A tyrosine with a proline as its neighbour stands on a helix of SecB, the protein-export chaperone from Alistipes. That helix, with nearby strands and loops, formed the site for a 72-residue minibinder. All structures and effects on binding described here came from computer prediction, and none from a laboratory test.

Target sequence: MTNEIAKFRFAGFSIRKSAIEIKNHNAIAPNMSLNLDLAGEHIVNECRYNLYMKVGVQDKSKSVKANIEVIGYYEFDNDCKEQELSDYFYINAPAILFPYVRAYLATLSTLSGLSNPIMIPTMNLTKFAEQLKENTTAR

Starting binder: SIVMELVLEIWQLANKLAKYPTEEELEEIKKELKEIQEELMKISPKIGNVLKDFIDYLIGQADIKIEELRNQ

In the starting model, the binder's first helix placed W11 against target F13, Y100, A103 and Y104. Its third helix ran along the target helix, from Y57 at target P99 to I47 at target T110 and L111. Each mutant was made from the working design, the best found up to that point, and compared with it.

The mutant with W to F at position 11 and Y to F at position 57 was predicted to bind better, and it became the working design. The smaller ring at 11 kept target F13, A103 and Y104 but gave up Y100, which F57 now touched along with P99. Binder N15 gained a hydrogen bond to the backbone of target F13, and binder V7 reached target T107. Binder D53 lost its salt bridge to target R102, and binder F54 left P99. Plain phenyl rings may have suited this largely nonpolar surface, though neither mutation could be credited alone.

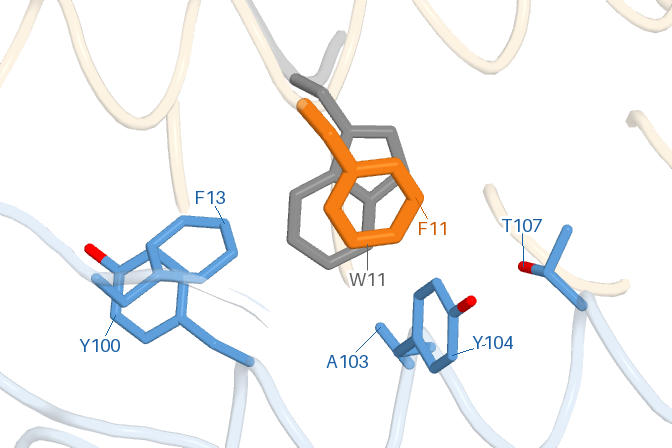
W to F at position 11 beside target F13, Y100, A103, Y104 and T107, with the old side chain gray, the new one orange and target residues blue. These views use one predicted model apiece and draw its polar contacts as dashes; the discussion ignores those that don't recur across predictions.

When K to E at position 46 was introduced, the model suggested a looser partner, and the mutation was dropped. The lysine, on the third helix, had lain against target T110 and hydrogen-bonded to the backbone of target L114. With glutamate, the binder could not be placed reliably. A carboxylate cannot donate a hydrogen bond to a backbone carbonyl, a likely reason for the loss.

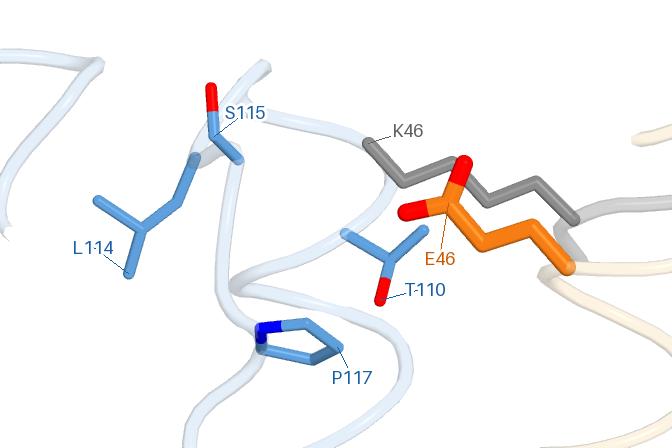
K to E at position 46, with target T110, L114, S115 and P117.

With N to T at position 15, predicted binding deteriorated, so asparagine stayed. From the first helix, it had packed against target F13 and bonded to its backbone, whereas threonine made no lasting contact. The shorter, branched side chain probably could not reach, and new packing by the third helix did not compensate.

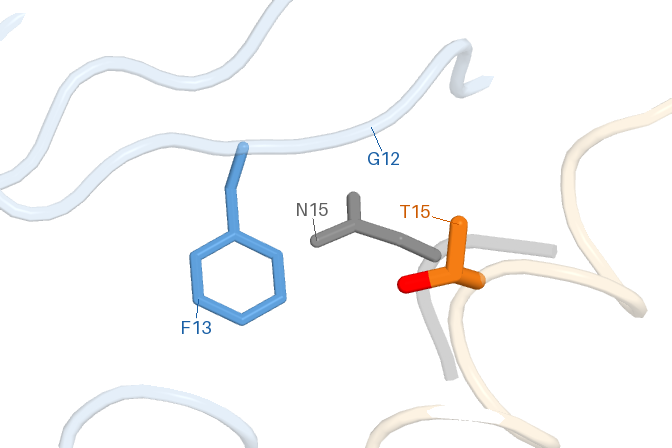
N to T at position 15, near target G12 and F13.

The mutant with V to I at position 50 was expected to bind worse and was set aside. Valine, on the third helix, had touched target A106, T110 and P117. Isoleucine lost T110, and binder K46 lost its bond to target L114, although binder F54 regained target P99. The extra carbon may have nudged the helix away from the target loop.

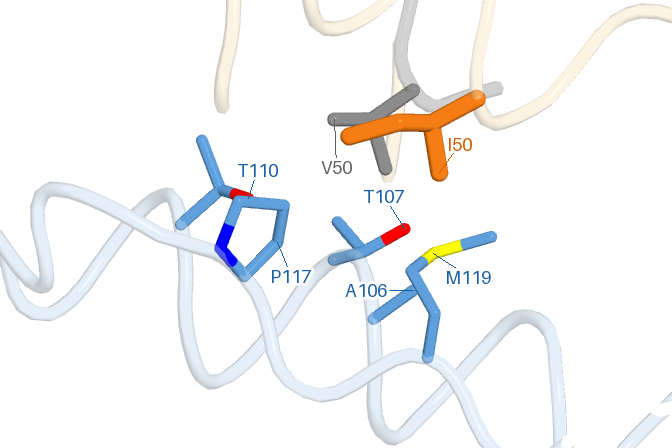
V to I at position 50, among target A106, T107, T110, P117 and M119.

Introducing I to L at position 43 gave a tighter partner in the prediction, and this became the working design. Neither residue, on the second helix, made steady contact with the target, so the interface did not explain the gain. Leucine's greater preference for helices was one possible cause.

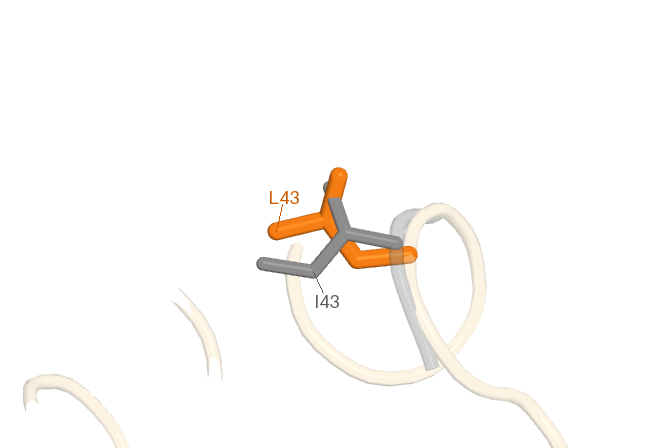
I to L at position 43, with no target residue close enough to draw.

For A to V at position 14 with Y to Q at position 20, computed binding fell sharply, and both were discarded. Alanine on the first helix had rested against target Y100, while the loop tyrosine had packed against and hydrogen-bonded to target R9. No dependable complex emerged. Crowding by valine, loss of the ring, or both could have been responsible.

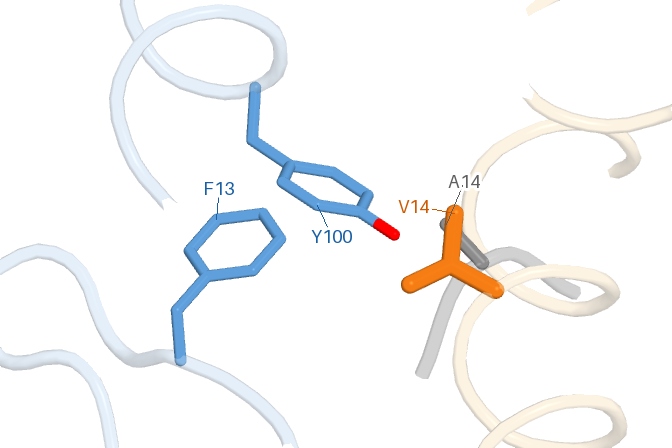
A to V at position 14, beside target F13 and Y100.

The mutant with E to R at position 32 and Q to L at position 72 was predicted to bind better, and both were carried forward. Position 32, on the second helix, had no steady target contact before or after. The terminal glutamine had touched target I5, which leucine did not consistently do in this model. The contacts left the improvement unexplained.

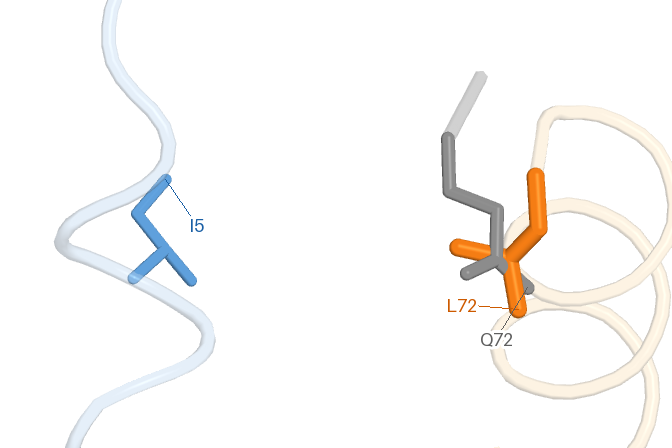
Q to L at position 72, near target I5.

With K to R at position 46 and L to M at position 58, the modelled binder was a far looser partner, and the pair was rejected. Arginine preserved the lysine's packing on target T110 and its backbone bonds, which by now included target S115 as well as L114. Methionine, further along the third helix, lost the leucine's contact with target Y100. That cast suspicion on position 58, but did not clear the bulkier arginine.

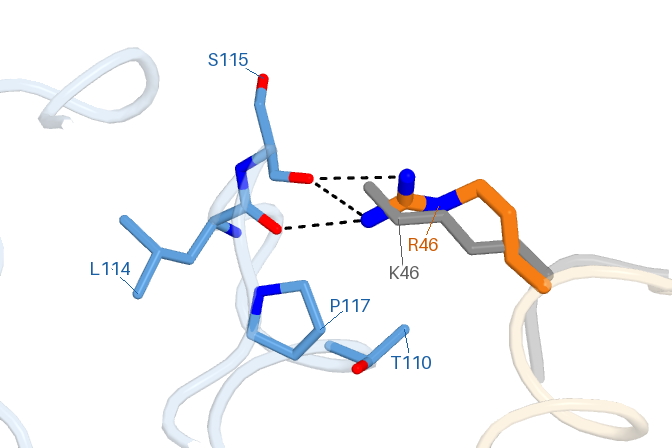
K to R at position 46, with target T110, L114, S115 and P117.

After A to Q at position 14 and F to H at position 57, predicted binding deteriorated greatly, and the working design stood. Alanine had fitted against target F13 and Y100, and phenylalanine against target P99 and Y100. The mutant found no convincing placement. Both mutations brought polar groups to a nonpolar patch. Two larger residues at 14 had now fared badly, suggesting little room there, though each had a companion mutation.

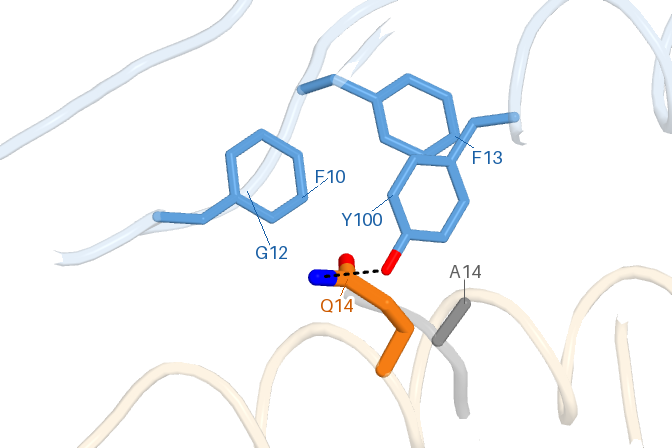
A to Q at position 14, near target F10, G12, F13 and Y100.

The mutant with L to I at position 17 was computed to bind better and became the working design. This first-helix position made no steady target contact with either residue, and binder Y20 even lost its hydrogen bond to target R9. Any benefit was presumably indirect, perhaps through packing within the binder.

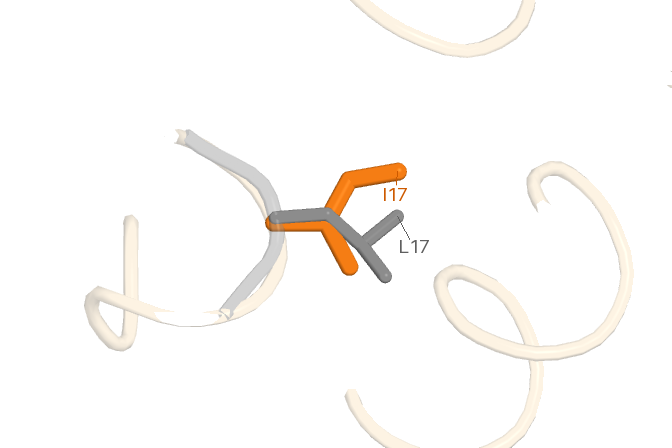
L to I at position 17, with no target residue within drawing range.

Introducing E to N at position 27 and I to M at position 47 left predicted binding about the same, so neither was adopted. Position 27, on the second helix, stayed clear of the target. On the third helix, methionine added target T107 to the isoleucine's T110 and L111. Binder F11 gained target T107 and binder K46 gained target P117, but binder V7 lost L111 and binder L51 lost T107. The gains and losses may have cancelled.

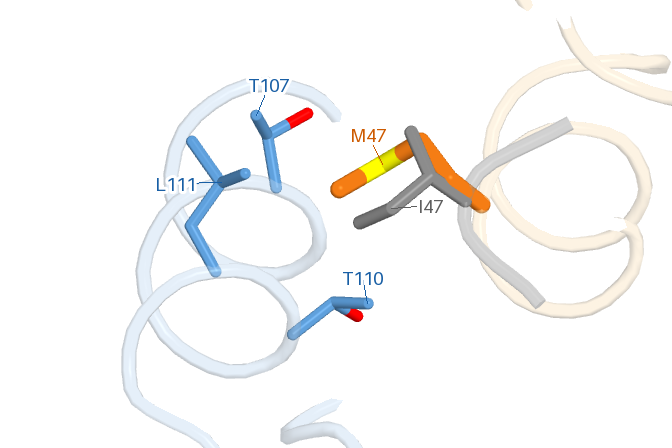
I to M at position 47, against target T107, T110 and L111.

With I to Y at position 64, modelled binding remained essentially unchanged, and isoleucine was retained. Neither side chain engaged the target steadily from this part of the third helix. Binder E68 gained a hydrogen bond to the backbone of target A6 while binder V7 lost target L111, apparently an even exchange.

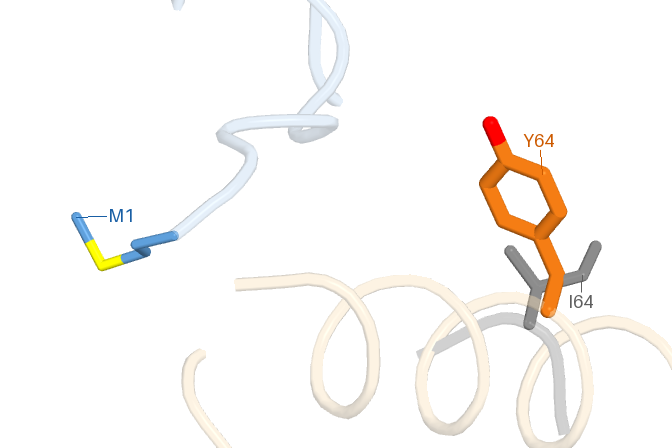
I to Y at position 64, near target M1.

The mutant with I to V at position 10, I to M at position 47 and E to L at position 68 was predicted to bind better, and all three entered the working design. Position 10, on the first helix, had no steady target contact either way. M47 again spanned target T107, T110 and L111. Late in the third helix, L68 packed against target N3, where glutamate had only grazed target A6. Binder F11 and V50 also reached target T107, and binder K46 reached target P117. Fuller packing around T107 may have helped, but M47 had brought no net gain in its earlier pairing and could not be singled out.

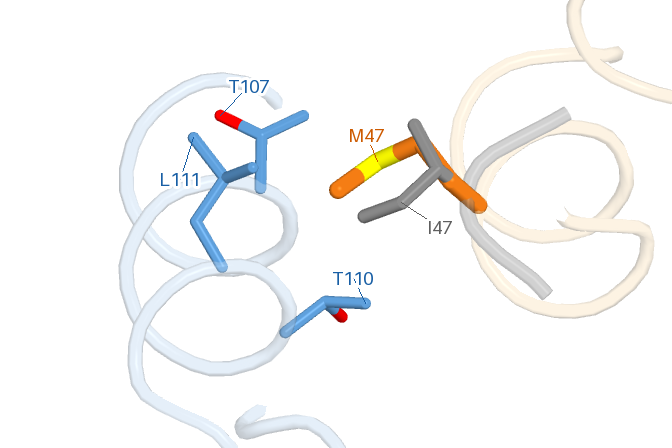
I to M at position 47, with target T107, T110 and L111.

When F to K at position 11 was introduced, the prediction was a much looser partner, and phenylalanine was kept. Its ring had sat among target F13, A103, Y104 and T107, and with lysine the model could not settle on a complex. Burying a charge in a hollow that had accepted two aromatic residues was probably too costly.

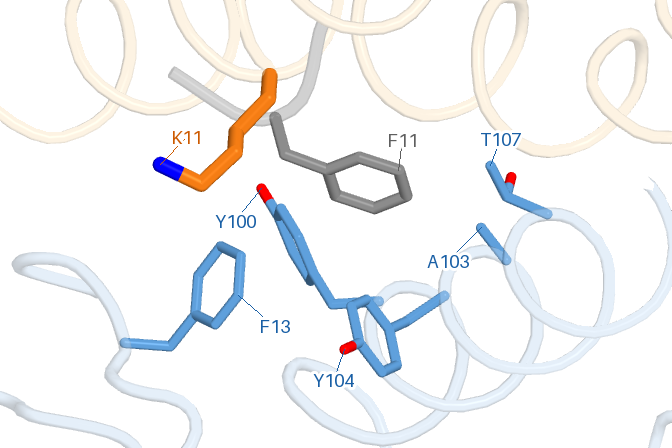
F to K at position 11, among target F13, Y100, A103, Y104 and T107.

For N to E at position 15, expected binding dropped steeply, and the mutation was discarded. Like threonine, glutamate lost both the packing and the backbone bond at target F13. Binder F11 also came away from target F13 and T107, and binder V7 from T107, a loss that the restored salt bridge from binder D53 to target R102 did not offset. Asparagine seemed to combine the necessary reach with an amide able to donate a hydrogen bond.

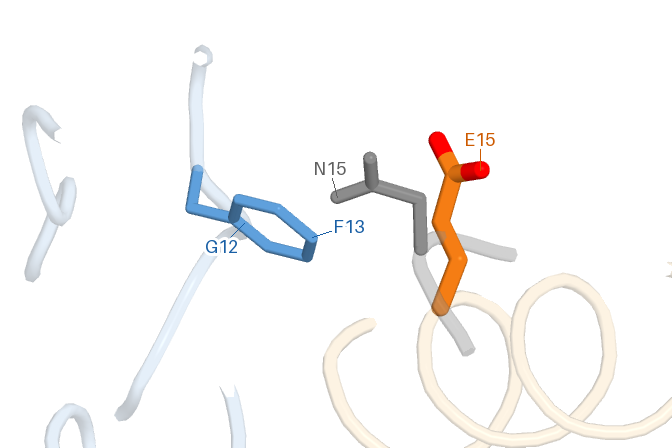
N to E at position 15, near target G12 and F13.

The mutant with L to M at position 68 was predicted to bind about equally, and leucine stayed. Methionine traded contact with target N3 for target I5, suggesting that this edge of the interface tolerated either nonpolar side chain.

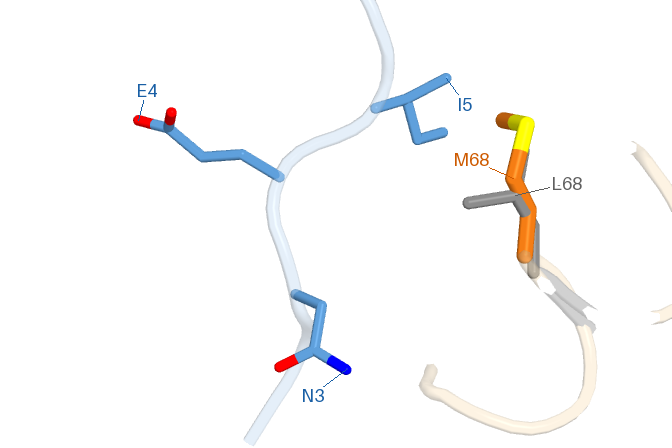
L to M at position 68, beside target N3, E4 and I5.

The best design overall was the one that had acquired V10, M47 and L68, on top of F11, F57, L43, R32, L72 and I17. It was predicted to bind far better than the starting binder, with a confidently modelled interface.

Final binder: SIVMELVLEVFQLANKIAKYPTEEELEEIKKRLKEIQEELMKLSPKMGNVLKDFIDFLIGQADIKIELLRNL

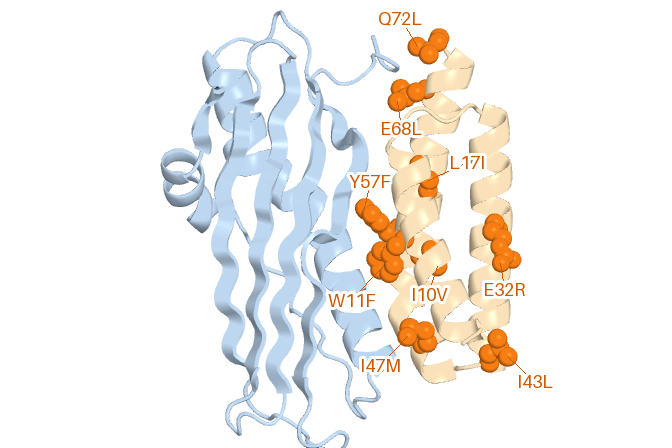
The final complex, with the target pale blue, the binder pale orange and side chains that differ from the start as orange spheres.

For this target, the predictions favored a nonpolar core secured by hydrogen bonds to the target's backbone. The core used phenylalanine at binder position 11 against target F13, A103, Y104 and T107, with binder F54 and F57 covering target P99, Y100 and A103 between them. Alanine at 14 and valine at 50 suited close fits, while methionine or isoleucine at 47 covered target T110 and L111. At the margins, the models favored asparagine at 15 for the backbone of target F13 and lysine at 46 for that of target L114 and S115.

The predictions argued against a charge at 11, glutamate at 15 or 46, threonine at 15 and extra bulk at 50. Less certainly, because the mutations came in pairs, they discouraged enlarging A14, putting histidine at 57 or arginine at 46, and replacing binder Y20 or L58. They also favored leucine at 43 and isoleucine at 17, so positions away from the interface deserved attention too.